The starting design is a 121-residue nanobody set against a DUF4376 domain-containing protein from Vogesella sp. EB.

Target sequence: MTRQQFGAARAAKLAELERDCSNAIIAGFASAALGNVHTYPAKDTDQQNLASSVLSSLMPNLPIDWATPFWCADENGNWAMRPHSATQIQQVGIDGKSAIIVAIQCKAVLEATMMAIDLYAPDATERLEAIKWPA

Starting nanobody: QVQLQESGGGVVGPGGSLRLACAFSGRTFIIVMIAWFRQTPGEERDFVAAIVMVSGSPSYGDFVEGRFTITRDNAKNTVNLQMNFLKPEDTADYYCAAVPLFRGLGRLAYWGQGTQVTVSS

Folding the sequences together gives this model.
């Protein structure tokens, strides 16, 4: 592979990793806020609903038994609207943000690995092709 | 490509303390959460505690009642479970599990081999 061809292949891999990161962010995340691990949706409207739910939990003078329903799946994959206390929905918000940070960090690690490839090494193309988003 | 190893189990009297460790290795940058579960023979696993790796935010099962503390040591790639005021009903095999970064809607978890905790007089 020529230097120009390797540069083009590296640019294509970067675009692939960007798309994979974006897809991972919207795929959902895990939170143990309800006392067991649940799965939460993370498409754009789900993120907006979560942000709104967290904001509602921060309003002054909430009843001690205040709760907001939120769509999530249990360990068996059963989806339902489940009540979340103020503390619980705030933890879900933190966990969603944390999952986004991990996705961005994963992209950064894979990009650094790719940028460390010596284009003149005999295995450069094989090493580039081996860089993949975690399955 | 994440490996987990529990340690720190043993035998203690009621009211005693133990500190469990979950050492993780491999592609650790994909881990979002590490959780502890426990299991007694013939029963389903119980959720004990979880920690979100980026934020350090902990969660606990109801039966913990403030007796356990989960923490992370970034330098050692370990997650620790400090267990205080142990009761005979805390006797179980304790497992750590890692929840990796999701791709799609699937859930993937990596599990350790377990460490036995026995609380007896």
């Amino acid at each position: 592979m020529t230097r120009q061809q390797f540069g083009a292949a590296r640019a294509a891999k970067l675009a692939e990793l960007e798309r994979d990161c974006s897809n991972a962010i919207i795929a959902g995340f895990a939170s143990a806020a309800l006392g067991n691990v649940h799965t939460y949706p993370a498409k754009d409207t789900d993120q907006q609903n979560l942000a709104s739910s967290v904001l509602s939990s921060l309003m002054p003078n909430l009843p001690i038994d205040w709760a907001t329903p939120f769509w999530c799946a249990d360990e068996n994959g059963n989806w339902a609207m489940r009540p979340h206390s103020a503390t619980q929905i705030q933890q879900v918000g933190i966990d969603g943000k944390s999952a986004i940070i991990v996705a961005i960090q994963c992209k950064a690690v894979l990009e650094a690995t790719m940028m460390a490839i010596d284009l003149y090494a005999p295995d450069a193309t094989e090493r580039l092709e081996a860089i993949k988003w975690p399955a | 490509q994440v490996q987990l190893q529990e340690s720190g189990g043993g035998v203690v009297g009621p009211g005693g303390s133990l500190r469990l460790a979950c050492a993780f290795s491999g592609r650790t940058f994909i881990i979002v959460m590490i959780a502890w579960f426990r299991q007694t023979p013939g029963e389903e696993r119980d959720f004990v505690a979880a920690i979100v790796m980026v934020s350090g935010s902990p969660s606990y099962g109801d039966f913990v009642e403030g007796r356990f503390t989960i923490t992370r040591d970034n330098a050692k790639n370990t997650v620790n479970l400090q267990m205080n005021f142990l009761k005979p009903e805390d006797t179980a095999d304790y497992y750590c599990a890692a929840v990796p970064l999701f791709r799609g809607l699937g859930r993937l978890a990596y599990w350790g081999q377990g460490t036995q905790v026995t609380v007896s007089s």

Numbering runs sequentially along each chain, without an antibody scheme. All structures and binding effects here are computed predictions, not measurements.

The nanobody covers a largely nonpolar surface. In CDR1, Phe29 rests on target Cys106 and Val109, Ile30 on Pro134, Val32 on Ala99 and Val102, and Met33 on Ala30 and Ser31. Framework Phe47 and CDR2 Ser59 meet the target loop around Ala32, while CDR2 Val54 lies against target Ser98 and Ile101. In CDR3, Leu101 nestles among target Val102, Ala103, Cys106 and Trp133, Phe102 covers target Phe29 and Ala30, and Arg103 forms a salt bridge with target Asp20.

## Mutant 1: S55T

Problem: What does an extra methyl group in CDR2 do?

Solution: S55T is predicted to impair binding. Ser55 grazes target Ile94 and Ser98, while the mutant has no reliable pose. A branched side chain may fit poorly beside this helix.

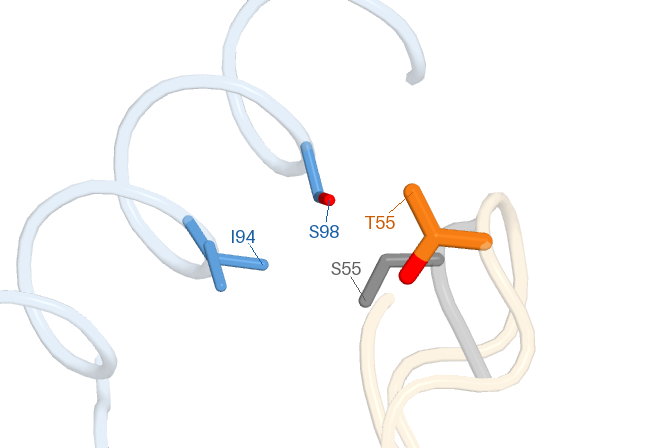
S55T near target Ile94 and Ser98, with the old side chain gray, the new one orange and target residues blue. Throughout, dashed lines are the polar contacts of just the one model drawn; the text goes by what most predictions agree on, which may be fewer bonds.

## Mutant 2: L105R

Problem: How does a positive charge fare in CDR3?

Solution: Computed binding drops sharply with L105R. Leu105 brushes target Ala27, and the mutant cannot be placed confidently. Charge may be unwelcome in these nonpolar surroundings.

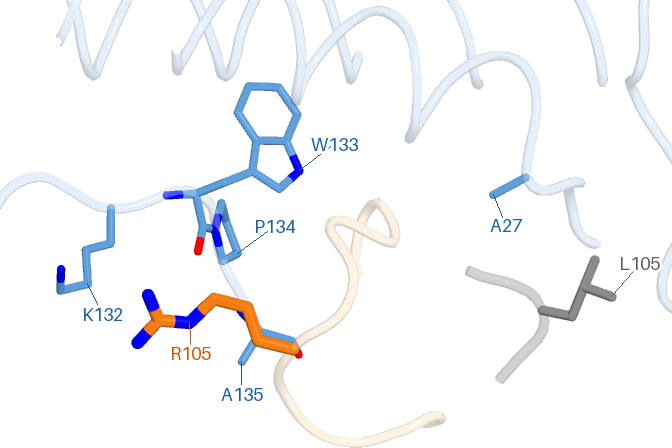
L105R overlaid on the earlier pose, with target Ala27 and Lys132 through Ala135.

## Mutant 3: I31L+S59I

Problem: What happens with a reshaped CDR1 side chain and a greasier one in CDR2?

Solution: I31L+S59I is predicted to bind far worse. In the baseline, Ile31 skims target Val102 and Ser59 sits against Ala32. No dependable pose emerges, and either swap could be responsible.

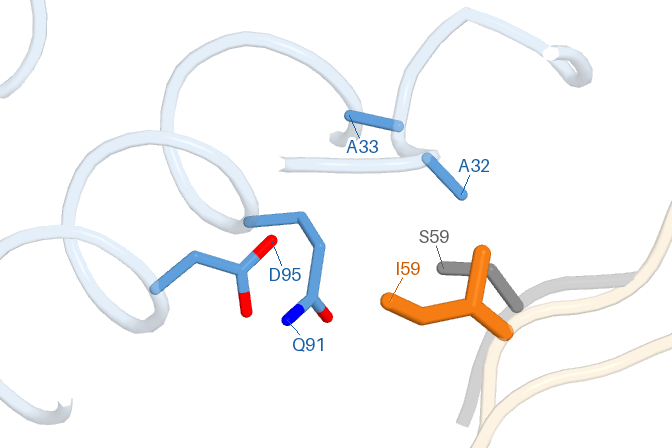
S59I with target Ala32, Ala33, Gln91 and Asp95.

## Mutant 4: F29L+F102Y

Problem: What if one phenylalanine loses its ring and another gains a hydroxyl?

Solution: F29L+F102Y is much less likely to bind, by the model. The swaps alter the ring on target Cys106 and Val109 and the ring on target Phe29 and Ala30. The resulting pose is uncertain, and their effects cannot be separated.

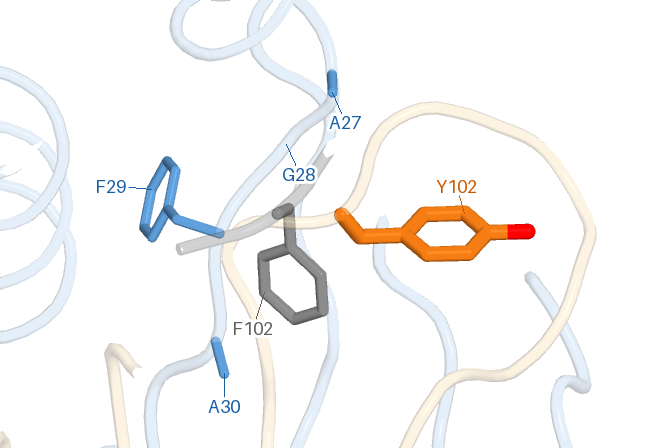
F102Y beside target Ala27, Gly28, Phe29 and Ala30.

## Mutant 5: V52N+S55G

Problem: How does CDR2 respond to an amide and a glycine?

Solution: V52N+S55G is predicted to improve binding and becomes the baseline. Val52 only skirts target Gln91, Asp95 and Ser98, whereas Asn52 hydrogen-bonds to Asp95 and settles against Ser98. An amide plausibly suits this polar stretch of helix. Gly55 keeps a faint contact with Ser98 and may help the loop turn, so neither swap earns sole credit.

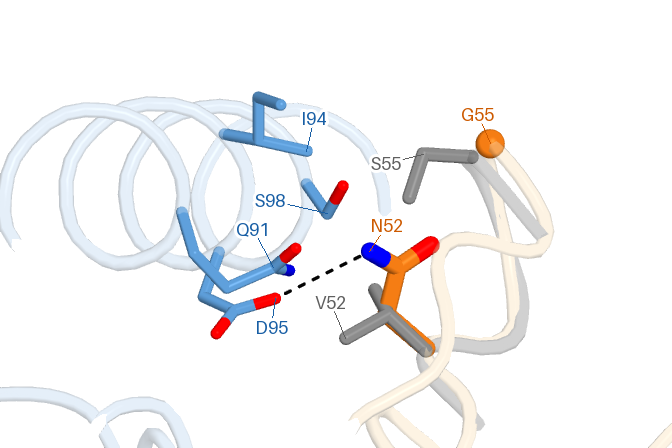
V52N+S55G with target Gln91, Ile94, Asp95 and Ser98.

## Mutant 6: S57T

Problem: Does branching matter if this CDR2 residue keeps its hydroxyl?

Solution: S57T sends computed binding steeply down. Ser57 hydrogen-bonds to target Gln91, but Thr57 merely brushes Gln91 and Ile94. The added methyl may turn the hydroxyl away from its partner.

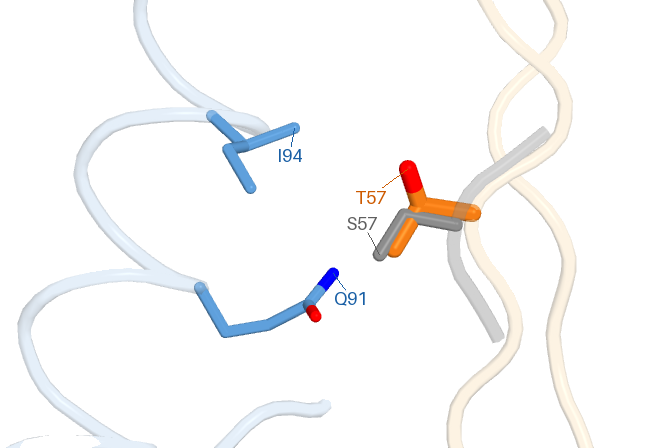
S57T beside target Gln91 and Ile94.

## Mutant 7: N52R+F102L

Problem: What comes of arginine in CDR2 and leucine in CDR3?

Solution: N52R+F102L is predicted to impair binding severely, and its placement is unclear. Baseline Phe102 now only skims target Ala24 and Ala27 through Phe29, while Asn52 bonds to Asp95. Arginine could pair with aspartate but may be too long here, though the leucine could also contribute.

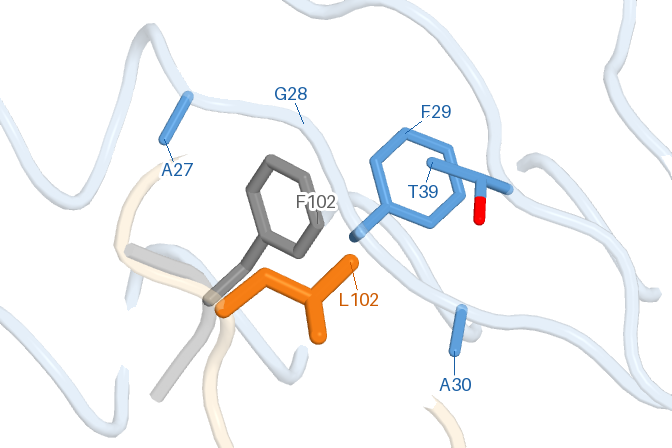
F102L with target Ala27 through Ala30 and Thr39.

## Mutant 8: F29L+P58A

Problem: What if CDR1 trades a ring for leucine while CDR2 trades proline for alanine?

Solution: The model rates F29L+P58A far less likely to bind and settles on no pose. Leucine may cover target Cys106 and Val109 less fully than phenylalanine. Pro58 hardly reaches target Gln91, but replacing it could loosen the loop.

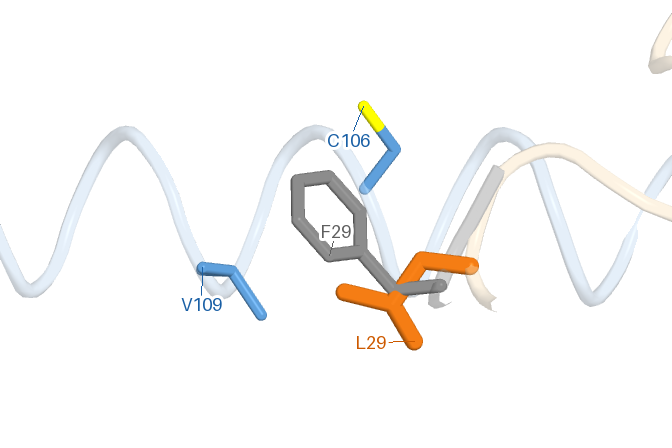
F29L with target Cys106 and Val109.

## Mutant 9: P58T

Problem: What does swapping that proline alone do?

Solution: Computed binding falls a long way with P58T, leaving no trustworthy pose. Proline's slight contact with target Gln91 does not explain this. Its constrained backbone may help position neighbouring Ser57.

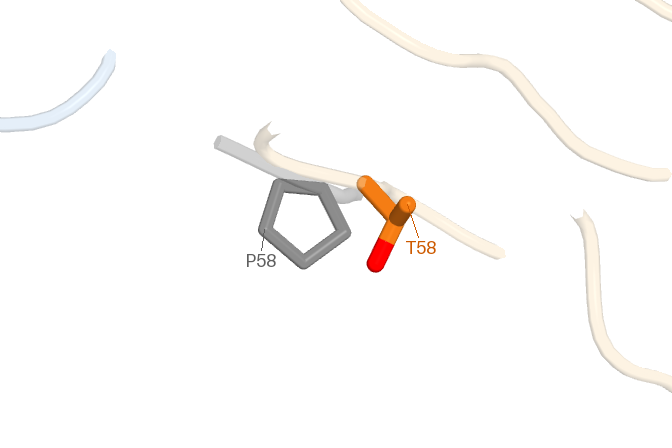
P58T, with no target residue close enough to draw.

## Mutant 10: N52L+V54Y

Problem: How do leucine and tyrosine suit CDR2?

Solution: N52L+V54Y is predicted to bind much worse, with its position unresolved. Leucine cannot reproduce the amide's hydrogen bond to target Asp95, and tyrosine may crowd valine's spot against Ser98 and Ile101.

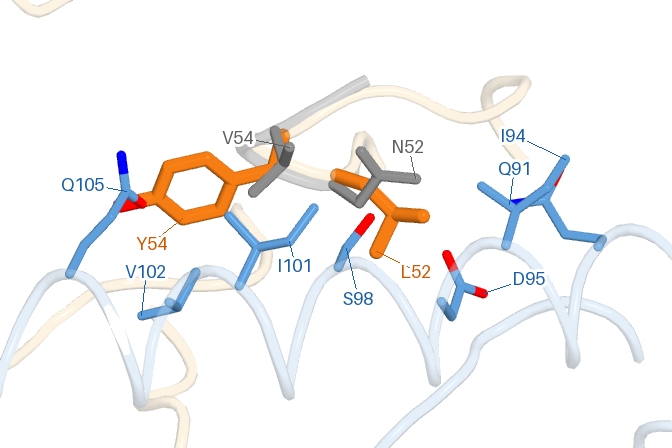
N52L+V54Y overlaid on the earlier pose, with target residues including Asp95, Ser98 and Ile101.

## Mutant 11: I30L+I31R

Problem: What happens when two adjacent CDR1 isoleucines change?

Solution: I30L+I31R greatly lowers computed binding. Baseline Ile30 leans on target Pro134 and Ile31 grazes Val102, but the mutant finds no convincing placement. Altered shape, added charge or both could be the cause.

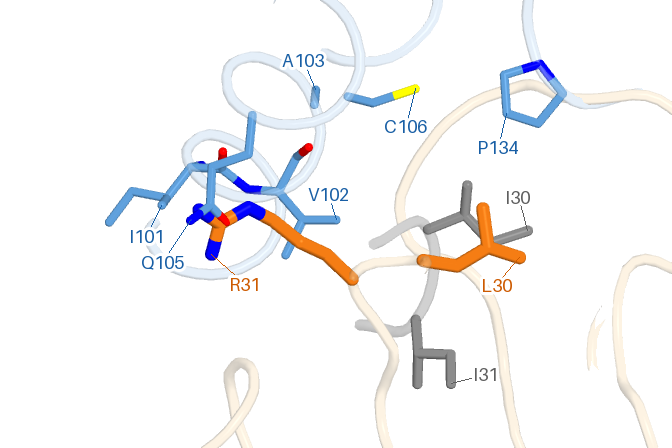
I30L+I31R overlaid on the earlier pose, with target residues including Val102, Cys106 and Pro134.

## Mutant 12: F102G

Problem: What does removing a CDR3 side chain altogether do?

Solution: F102G is predicted to bind better and joins the baseline. Phe102 has only glancing contacts, and Gly102 retains those with target Ala24 and Ala27. Elsewhere, the backbone of binder Leu105 gains a hydrogen bond to target Thr39, while Arg103 loses its salt bridge to Asp20 and its contact with Trp133. Glycine may let the loop rearrange enough to repay those losses.

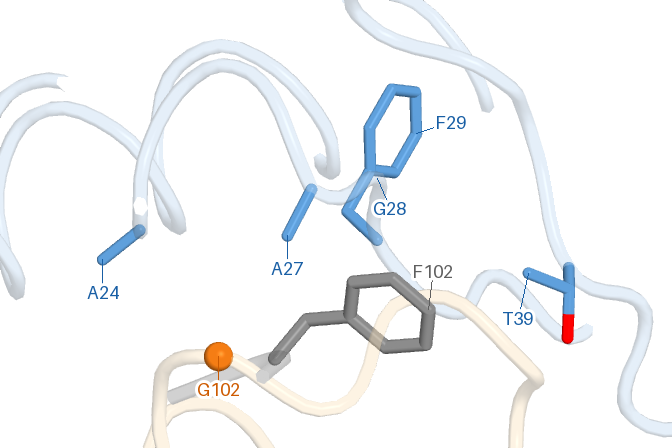
F102G with target Ala24, Ala27, Gly28, Phe29 and Thr39.

## Mutant 13: L105Y

Problem: How does an aromatic ring fare farther along CDR3?

Solution: Computed binding is about unchanged with L105Y, so the baseline keeps leucine. The backbone hydrogen bond to target Thr39 survives, and the ring adds contact with that residue without evident benefit.

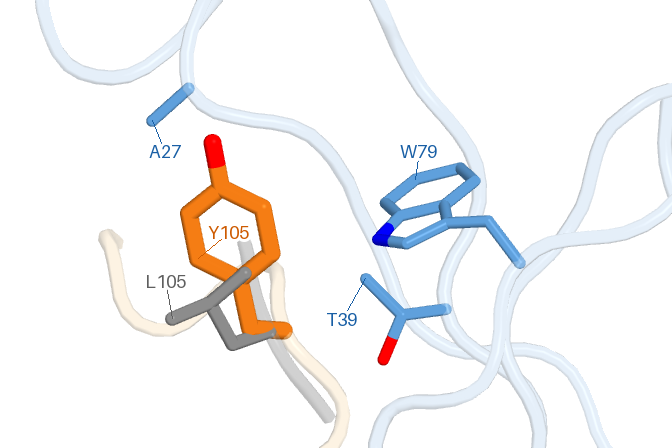
L105Y with target Ala27, Thr39 and Trp79.

## Mutant 14: V32Y

Problem: What if a CDR1 valine grows into tyrosine?

Solution: V32Y is far less likely to bind, by the model. Val32 fits against target Ala99 and Val102, whereas Tyr32 holds no consistent contact. CDR2 also loses contacts from Asn52, Val54 and Ser57 to target Ser98, Ile101 and Gln91, respectively. The ring seems too large for this close fit.

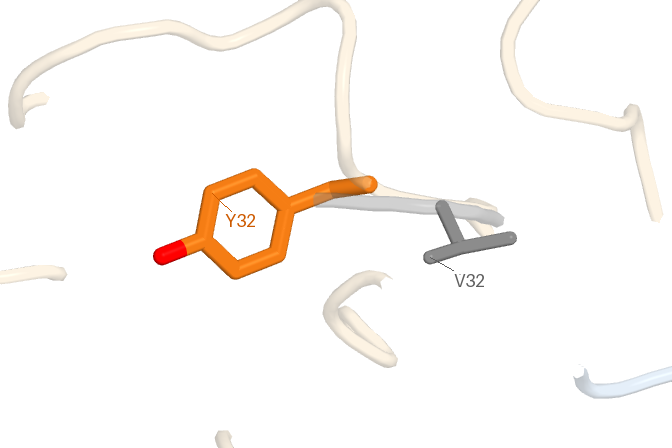
V32Y with the old binder overlaid on the new pose and no target residue close enough to draw.

## Mutant 15: I31V+P58A

Problem: What do small trims in CDR1 and CDR2 add up to?

Solution: I31V+P58A is predicted to impair binding heavily. Light contacts with target Val102 and Gln91 fade, binder Phe29 leaves Cys106 and Val109, and Asn52 no longer rests on Ser98. Both positions may support their neighbours, though neither swap is isolated.

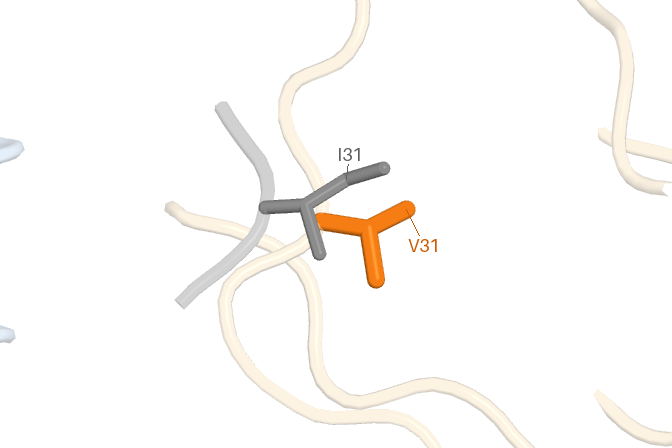
I31V, with no target residue near enough to show.

## Mutant 16: V54Y

Problem: What does this CDR2 tyrosine do by itself?

Solution: Computed binding goes down with V54Y. Valine sits on target Ser98 and Ile101, but tyrosine meets Val102 and the pose shifts. Binder Ile30, Met33 and Leu108 gain contacts with target Cys106, Ser31 and Val37, respectively. These apparently fail to compensate for binder Phe29 leaving Cys106 and Val109, and Val32 leaving Ala99.

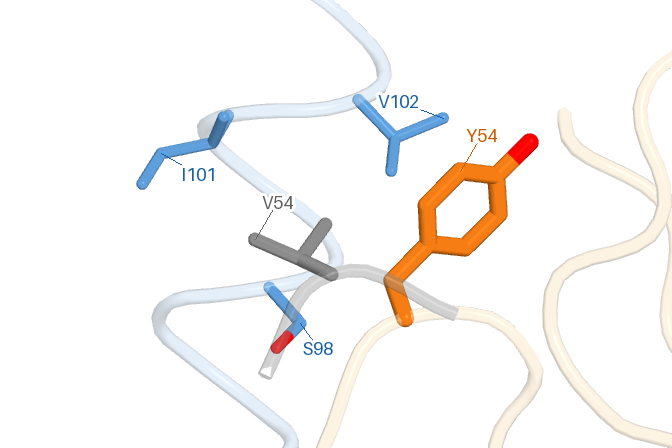
V54Y with target Ser98, Ile101 and Val102.

## What the target wants

The best design carries V52N+S55G+F102G. It is predicted to bind far better than the start, with moderate confidence in its modelled interface.

Final nanobody: QVQLQESGGGVVGPGGSLRLACAFSGRTFIIVMIAWFRQTPGEERDFVAAINMVGGSPSYGDFVEGRFTITRDNAKNTVNLQMNFLKPEDTADYYCAAVPLGRGLGRLAYWGQGTQVTVSS

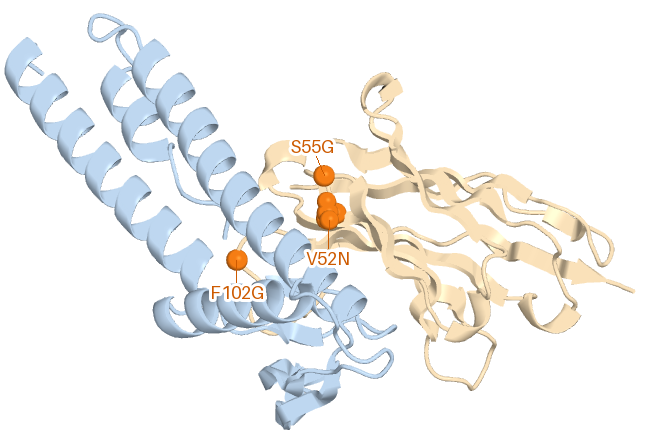
The final complex, with the target pale blue, the binder pale orange and side chains that differ from the start as orange spheres.

The predictions favor nonpolar side chains along the target's Ala99 to Val109 helical face: a ring at binder Phe29, leucine at 101, and compact valines at 32 and 54, where tyrosine lowers computed binding. Binder Ile30, Phe47 and Ser59 cover nearby loops. Phe47 and Leu101 are never swapped, so their roles rest on contacts alone.

At the helix's polar stretch, the model favors short hydrogen-bonding side chains, Asn52 for target Asp95 and Ser57 for Gln91, in a loop containing Gly55 and Pro58. In CDR3, it prefers glycine at 102 and a backbone bond from position 105 to target Thr39, with leucine or tyrosine serving about equally. The predictions argue against threonine at 55 or 57, arginine at 105, replacing Pro58, and putting bulky rings where valine already fits.